# Side-chain replacements in a minibinder against an HNH nuclease domain-containing protein

The target was a bacterial HNH nuclease domain-containing protein, possibly a single domain of it.

Target sequence: MTNVPKGLEVCDPRQRNFPVSWKEAYFRMHFRDDVKGYVCPLCKQVFKGSKGFAQLRGDHIHPFSKGGLTVWENLQLLCVSCNSKKYNKA

Starting binder sequence: MRRKRRAFMRELEKNLEILVELMRMGYAEPVRNYMRFFMHHAEEEFEGVEFSEREIEAMIERSIRLLREGRLREAKREFREFIRRKAA

Folding the sequences together gives this model.
């Protein structure tokens, strides 16, 4: 069962892409007050506001290509660079 | 300026429902982060808007208390009005 907050878009767990609304909520839920933004878990760079959000990608913690589902528990945000490195090293 | 404020308050209104649901699911820390996000966003969007740490903590504690008590409409109203007054 998914734990997606009610009020967010429901999506097919087998679809490729996370809804934008999920990524927006995730960004805000993980706002760090000490740096006033979101910290990419891999490179630790800080991403702020709408411009920072635009540099982030929805990432399947358990990769989609390996059967990872598009569910709330499998979502994180990685910056474009870290996301590319993850896919290129797969 | 008035269009900018109205757009901000519309965005806030959409997110008040998400905050309620996060609390219903037991996600108190994400609720805190979400509220701090919007207060910081207001400071960036509007000149002269500044929230003291004391005001921030008081509003967050009040909101979480109301949400835990099931006073959902009141929690939404109070946070909305807190932001609106500061951005006035």
């Amino acid at each position: 069962m998914t734990n997606v907050p009610k009020g967010l878009e429901v999506c097919d767990p087998r679809q490729r892409n996370f809804p934008v609304s999920w990524k927006e909520a995730y960004f805000r839920m993980h706002f760090r007050d000490d740096v006033k933004g979101y910290v990419c878990p891999l490179c630790k760079q800080v991403f702020k506001g709408s411009k920072g959000f635009a540099q982030l990608r929805g990432d399947h913690i358990h990769p989609f290509s390996k059967g990872g589902l598009t569910v709330w528990e499998n979502l994180q945000l990685l910056c474009v660079s870290c996301n590319s490195k993850k896919y290129n090293k797969a | 300026m008035r269009r900018k404020r109205r757009a901000f308050m519309r965005e806030l209104e959409k997110n008040l429902e998400i905050l309620v649901e996060l609390m219903r699911m037991g996600y108190a820390e994400p609720v805190r982060n979400y509220m701090r996000f919007f207060m910081h966003h207001a400071e960036e969007e509007f000149e002269g808007v500044e929230f003291s740490e004391r005001e921030i903590e008081a509003m967050i504690e009040r909101s979480i208390r109301l949400l835990r008590e099931g006073r959902l409409r009141e929690a939404k109203r109070e946070f909305r009005e807190f932001i609106r007054r500061k951005a006035a």

All structures and outcomes here were computed, so they are plausible predictions that no measurement has checked.

## Arginine 36 to tryptophan

Changing arginine 36 to tryptophan, in the binder's second helix, gave a mutant far inferior by the score to the starting design. Arg36 had rested against target Phe31 and formed a salt bridge with target Asp33. The mutant could not be placed reliably, perhaps because a bulky, neutral ring cannot supply that charge pairing.

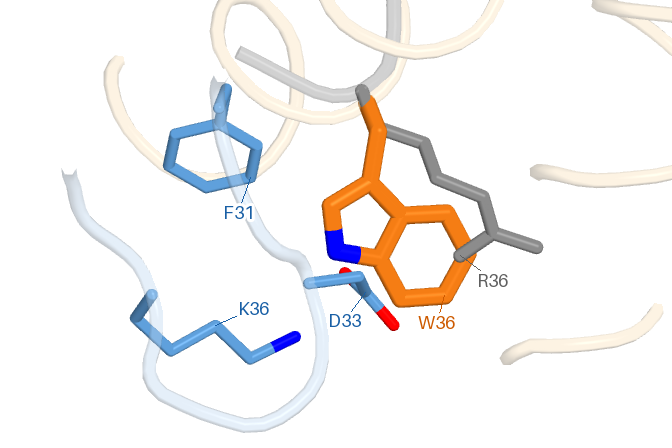
Arginine 36 (gray) to tryptophan (orange), overlaid on the earlier pose, with target Phe31, Asp33 and Lys36 in blue. In every panel, a dashed line is a polar contact in that particular model; the text follows the consensus of the predictions, so the two can differ.

## Asparagine 15 to methionine and asparagine 33 to phenylalanine

Together, asparagine 15 to methionine and asparagine 33 to phenylalanine were much inferior by the score. Asn15, in the first helix, had hydrogen-bonded to target Arg28, and Asn33, in the second, to the backbone of target Met29. Neither new side chain could donate such a bond, and no dependable complex emerged, though either replacement might have been responsible.

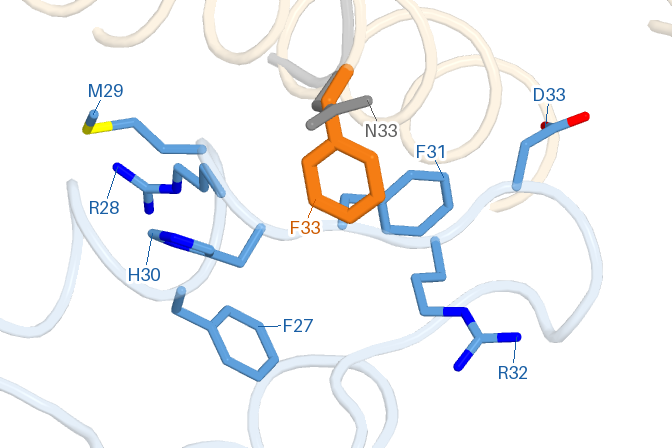
Asparagine 33 to phenylalanine, overlaid on the earlier pose beside target Met29, His30 and Phe31.

## Phenylalanine 37 to lysine

Phenylalanine 37 to lysine, in the second helix, proved far inferior by the score. The ring had lain against target Phe27, Arg28 and Phe31, whereas the mutant's placement was uncertain. A positive charge probably suited neither the aromatic surface nor the arginine.

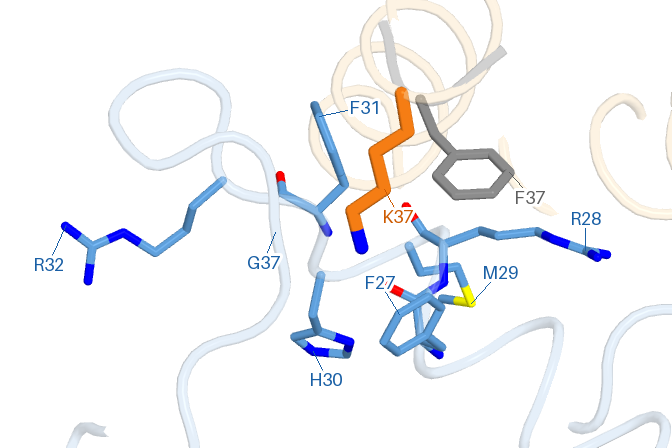
Phenylalanine 37 to lysine, overlaid on the earlier pose near target Phe27, Arg28 and Phe31.

## Glutamate 21 to serine

Glutamate 21 to serine, in the first helix, proved superior by the score and displaced the starting design as the current lead. Serine kept the contacts with target Pro5 and Lys6 and added a hydrogen bond to the Lys6 backbone, while binder Ile18 gained contact with target Gly7. The shorter side chain may have let this target loop settle closer.

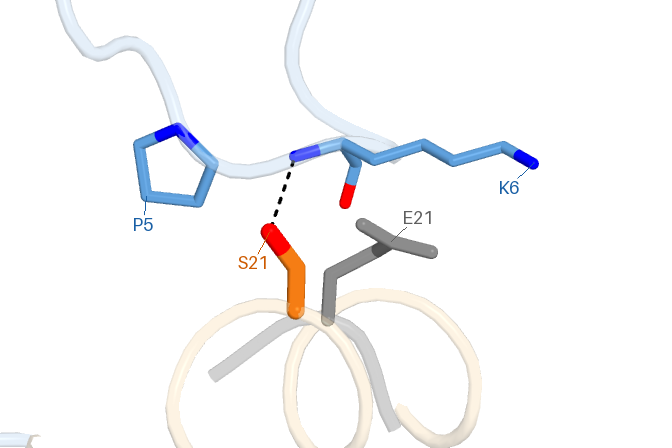
Glutamate 21 to serine beside target Pro5 and Lys6.

## Isoleucine 18 to methionine

The mutant with isoleucine 18 to methionine was inferior by the score. This first-helix position still touched target Leu8 but exchanged Gly7 for Ala25. Binder Tyr34 gained a hydrogen bond to target Arg28 as Asn15 lost its own, and binder Arg36 lost its salt bridge, suggesting that the longer side chain had shifted the interface.

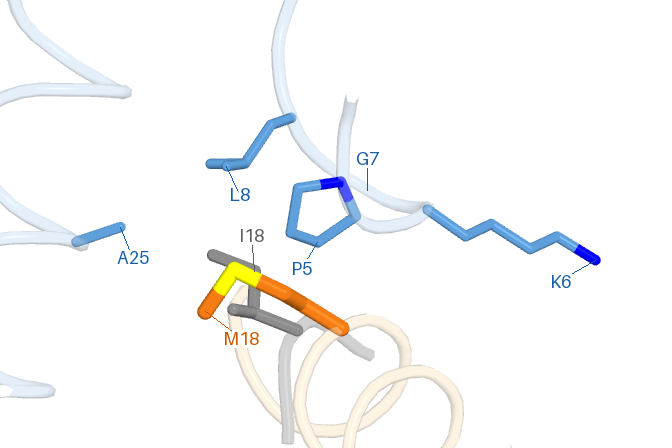
Isoleucine 18 to methionine among target Gly7, Leu8 and Ala25.

## Phenylalanine 38 to isoleucine

The mutant with phenylalanine 38 to isoleucine was superior by the score, and Ile38 joined Ser21 in the current lead. The second-helix ring had only grazed target Arg28, and isoleucine made no lasting contact. Binder Tyr34 and Phe37 also lost touch with target Ala25 and Phe27, respectively, so the contacts did not explain the gain.

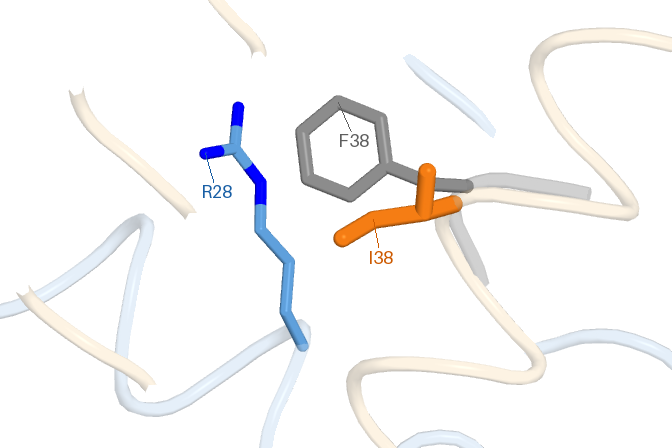
Phenylalanine 38 to isoleucine near target Arg28.

## Leucine 22 to asparagine and arginine 36 to lysine

Combining leucine 22 to asparagine with arginine 36 to lysine left the design far inferior by the score, without a convincing placement. Leu22, in the first helix, had covered target Pro5 and Met29, nonpolar partners ill suited to an amide. Lysine retained the charge that had paired with target Asp33, but with less reach. Either change could have contributed.

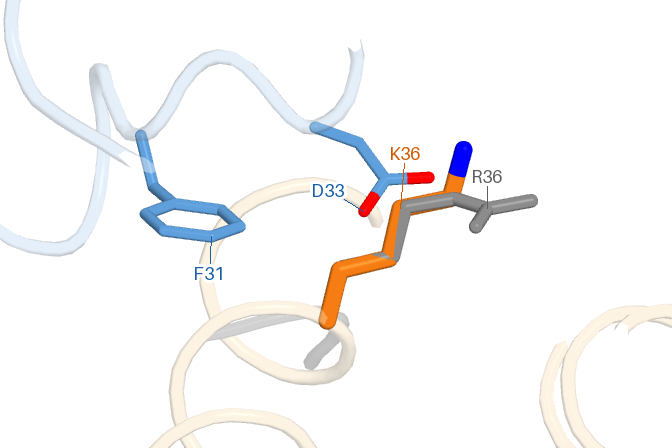
Arginine 36 to lysine with target Phe31 and Asp33.

## Asparagine 33 to glutamate

By the score, asparagine 33 to glutamate was far inferior. No trustworthy arrangement of the chains resulted. A carboxylate cannot donate a hydrogen bond to the target's Met29 backbone as the amide could, and nearby target Asp33 may have repelled it.

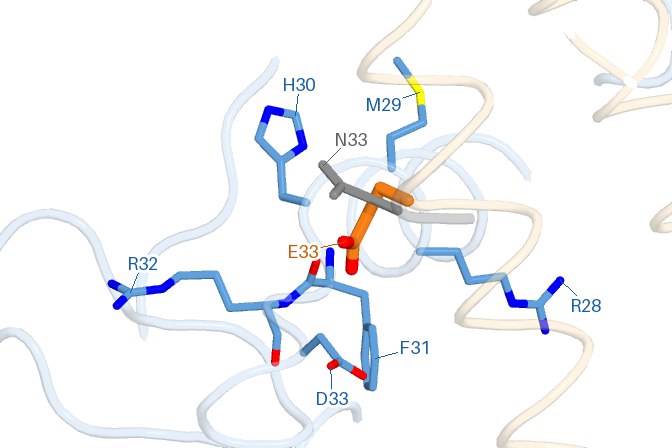
Asparagine 33 to glutamate, overlaid on the earlier pose near target Met29, Phe31 and Asp33.

## Glutamate 11 to aspartate and serine 21 to aspartate

Two first-helix replacements, glutamate 11 to aspartate and serine 21 to aspartate, were jointly inferior by the score. The shorter Asp11 lost the salt bridge to target Arg28. Asp21 hydrogen-bonded to the target backbone at Gly7 as well as Lys6, but binder Ile18 and Leu22 lost contact with Gly7 and Pro5, respectively. The losses may have outweighed the added bond.

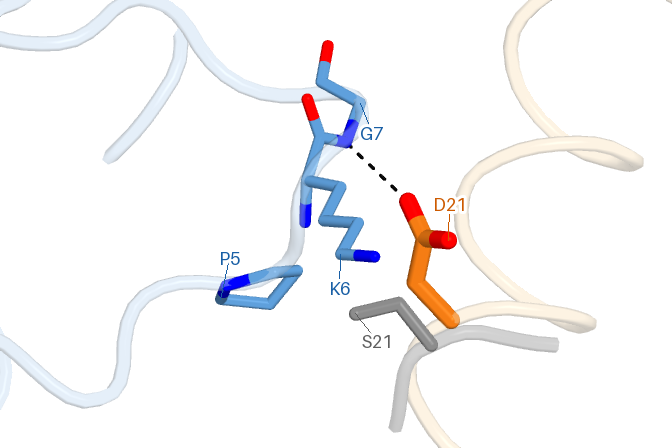
Serine 21 to aspartate beside target Pro5, Lys6 and Gly7.

## Arginine 36 to valine

Arginine 36 to valine came out inferior by the score. Valine still touched target Phe31 and Asp33 but formed no salt bridge, and new hydrogen bonds from binder His40 to target Asp33 and Lys36 apparently did not compensate. The penalty was milder than with tryptophan, possibly because valine fitted more easily.

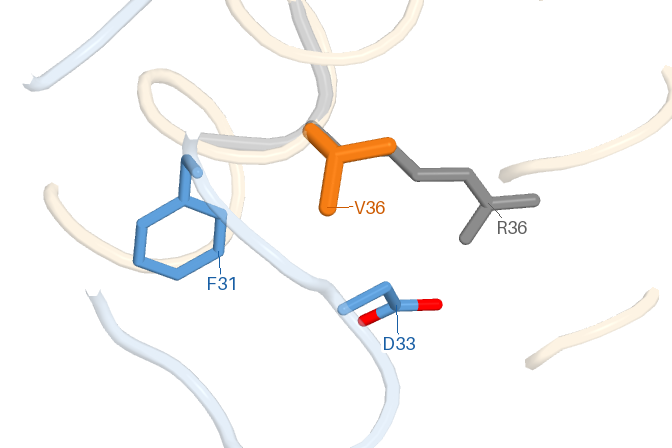
Arginine 36 to valine with target Phe31 and Asp33.

## Leucine 22 to methionine

With leucine 22 to methionine, the design was much inferior by the score. Methionine kept contact with target Met29 but not Pro5, and the current lead's main-chain hydrogen bond between binder Tyr34 and target Arg28 disappeared. Leucine's branched shape seemed to matter beyond its hydrophobicity.

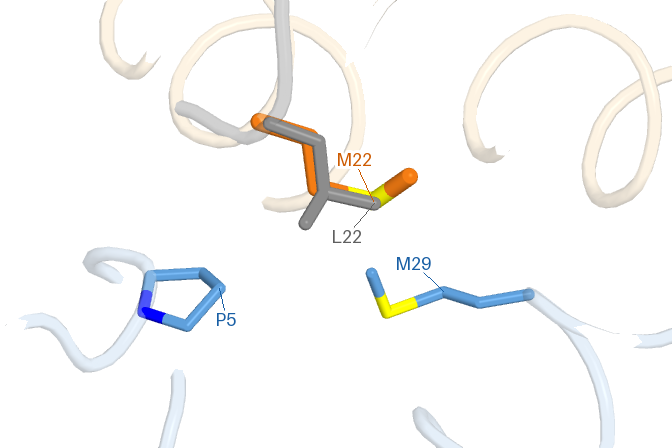
Leucine 22 to methionine near target Pro5 and Met29.

## Tyrosine 34 to valine

In the second helix, tyrosine 34 to valine was far inferior by the score. Tyrosine had lain against target Arg28 and hydrogen-bonded to it through both side chain and backbone. Valine touched Arg28 and Met29 without those bonds, and binder Ile18 came away from target Gly7 and Leu8, suggesting a disturbance reaching the first helix.

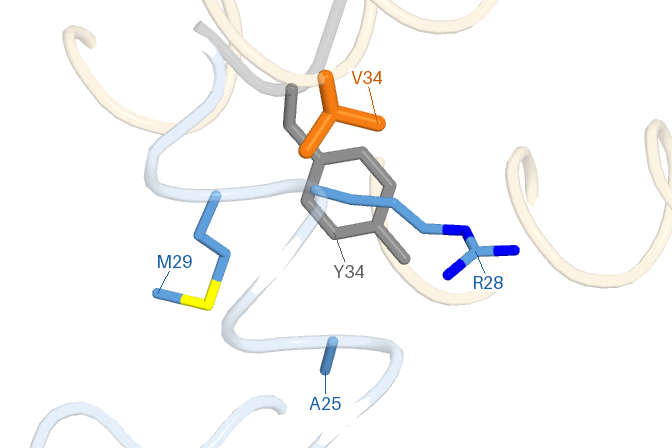
Tyrosine 34 to valine among target Ala25, Arg28 and Met29.

## Asparagine 33 to tryptophan

Changing asparagine 33 to tryptophan produced a mutant far inferior by the score. Its position on the target was unresolved. The indole was probably too large for the place where asparagine had fitted against target Met29 and Phe31 and bonded to the backbone.

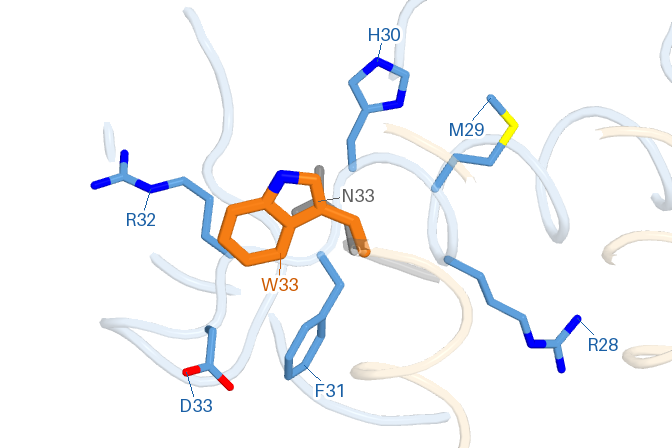
Asparagine 33 to tryptophan beside target Met29, His30 and Phe31.

## Phenylalanine 37 to arginine

Phenylalanine 37 to arginine was inferior by the score, and by a wide margin. The ring had met target Arg28 and Phe31, and without it no reliable complex was predicted. As with lysine, the likely cost was trading aromatic packing for a positive charge beside Arg28.

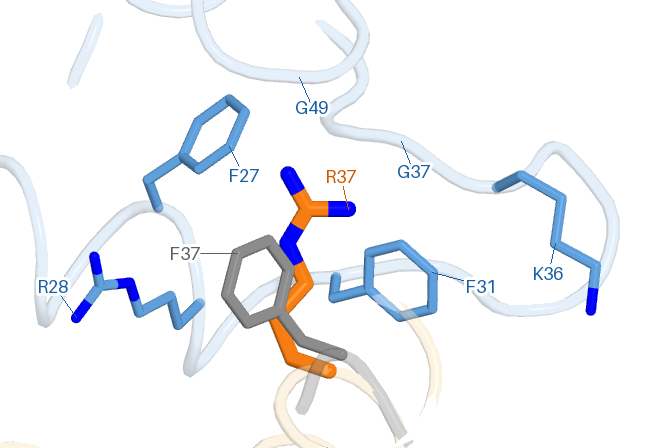
Phenylalanine 37 to arginine, overlaid on the earlier pose near target Phe27, Arg28 and Phe31.

## Serine 21 to glutamate and arginine 36 to tyrosine

The mutant carrying serine 21 to glutamate and arginine 36 to tyrosine was far inferior by the score. Both positions kept their packing partners, but the bond to the target's Lys6 backbone and the salt bridge to target Asp33 were gone, as was binder Tyr34's main-chain bond. The earlier single replacements suggested that both changes hurt.

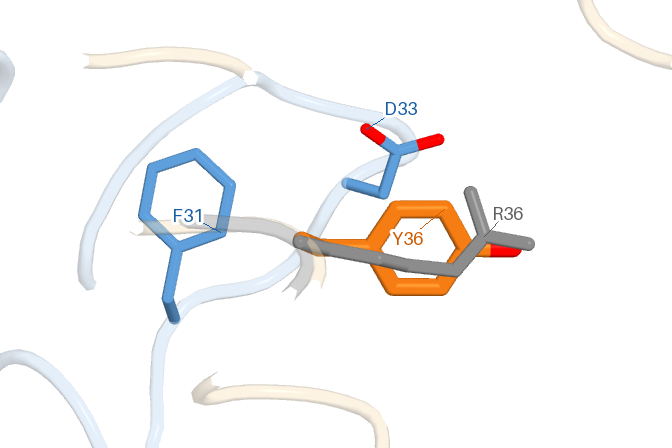
Arginine 36 to tyrosine with target Phe31 and Asp33.

## Tyrosine 27 to phenylalanine and arginine 36 to histidine

Pairing tyrosine 27 to phenylalanine with arginine 36 to histidine was much inferior by the score. Tyr27, in a binder loop, had brushed target Trp72, whereas phenylalanine found no consistent partner. His36 stayed against target Phe31 and hydrogen-bonded to Asp33, perhaps a poor substitute for the salt bridge, although its effect was not isolated.

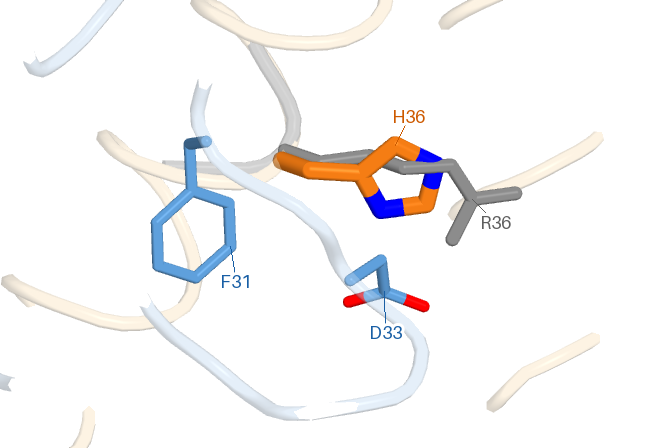
Arginine 36 to histidine with target Phe31 and Asp33.

## Tyrosine 34 to leucine

By the score, tyrosine 34 to leucine was far inferior. Leucine touched target Arg28 without hydrogen-bonding to it, and binder Ile18 and Leu22 lost target Gly7 and Pro5, respectively. Taken with valine, this implied that aliphatic packing could not stand in for tyrosine's ring and hydroxyl.

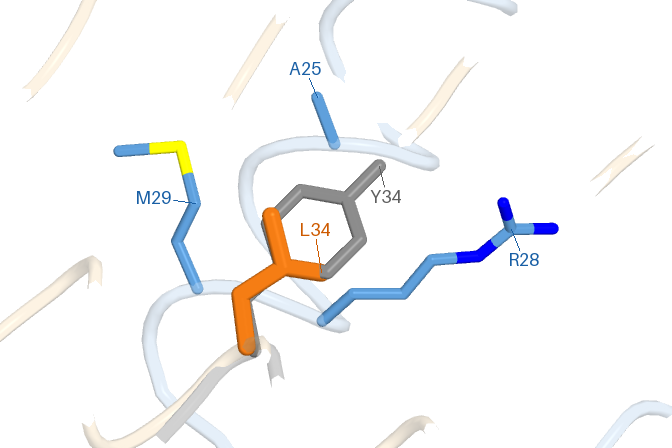
Tyrosine 34 to leucine among target Ala25, Arg28 and Met29.

## Asparagine 33 to histidine and arginine 36 to asparagine

Asparagine 33 to histidine and arginine 36 to asparagine made a mutant far inferior by the score. His33 added contact with target His30 and bonded to the backbone of Phe31 instead of Met29. Asn36 touched target Phe31 and Asp33 without a salt bridge. The displaced bond, the missing charge or both could have been responsible.

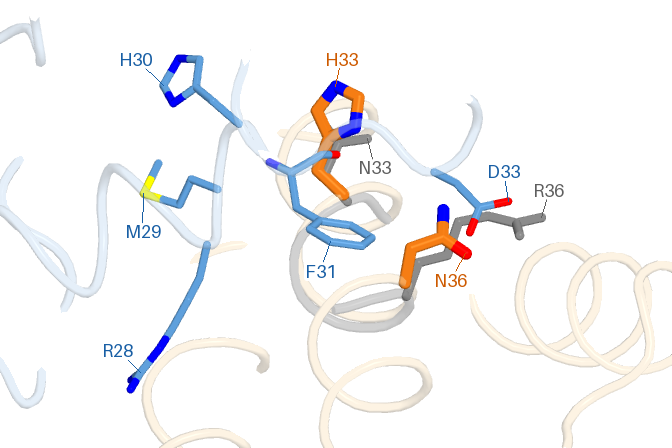
Asparagine 33 to histidine and arginine 36 to asparagine, with target Met29, His30, Phe31 and Asp33.

## Isoleucine 56 to lysine and alanine 87 to isoleucine

Isoleucine 56 to lysine and alanine 87 to isoleucine made a mutant superior by the score, which became the current lead. Neither position had engaged the target before. From the third helix, Lys56 formed a salt bridge with target Asp33, despite lying near target Lys36, while Ile87 in the fourth remained unengaged. Binder Met25, Tyr27 and Tyr34 gained contacts with target Val4, Met29 and Ala25, respectively, and binder Glu11 lost its salt bridge. Binder Arg36 still touched Asp33, though no longer as a salt bridge. The new charge pair was a plausible cause of the gain, but neither replacement was tested alone.

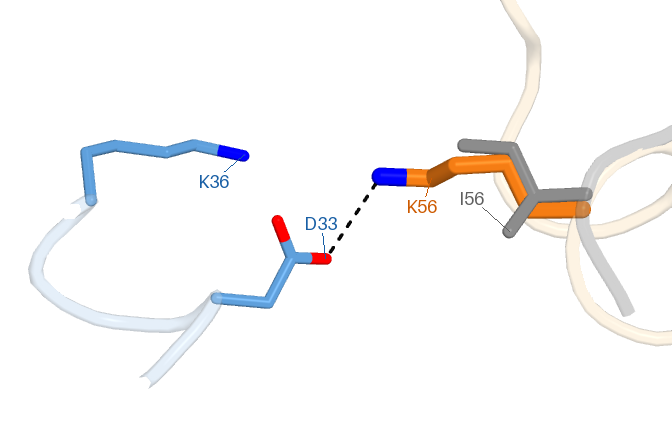
Isoleucine 56 to lysine with target Asp33 and Lys36.

## The best design and what the predictions favored

The best design, far superior by the score to the start, carried glutamate 21 to serine, phenylalanine 38 to isoleucine, isoleucine 56 to lysine and alanine 87 to isoleucine. Its interface was predicted with confidence.

Final binder sequence: MRRKRRAFMRELEKNLEILVSLMRMGYAEPVRNYMRFIMHHAEEEFEGVEFSEREKEAMIERSIRLLREGRLREAKREFREFIRRKIA

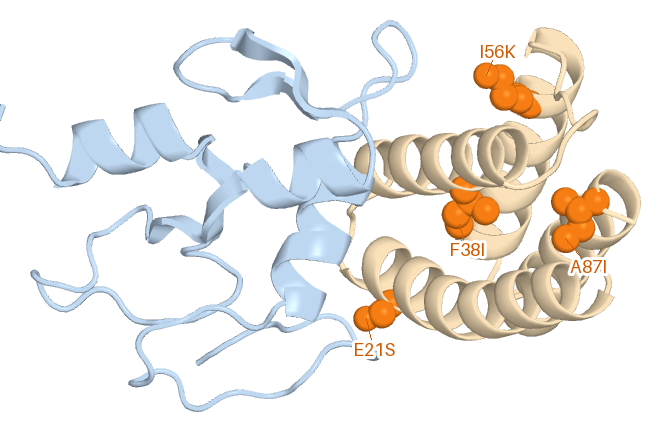
The whole final complex, with the target pale blue, the binder pale orange and side chains differing from the start as orange spheres.

The predictions favored a binder whose second helix matched the target's stretch from Arg28 to Asp33. That meant a small amide at binder position 33 to bond to the backbone, tyrosine at 34 against target Arg28, an aromatic ring at 37 against target Arg28 and Phe31, and arginine at 36 beside target Asp33, possibly helped by lysine at 56. Isoleucine was preferred to phenylalanine at 38, for no reason evident in the contacts.

Against the target's N-terminal loop, they favored branched hydrophobic side chains in the binder's first helix, Ile18 and Leu22, and a small hydrogen-bonding serine at 21.

They disfavored methionine at binder positions 18 or 22, glutamate at 21, bulk or negative charge at 33, aliphatic side chains at 34, neutral ones at 36 and positive charge at 37.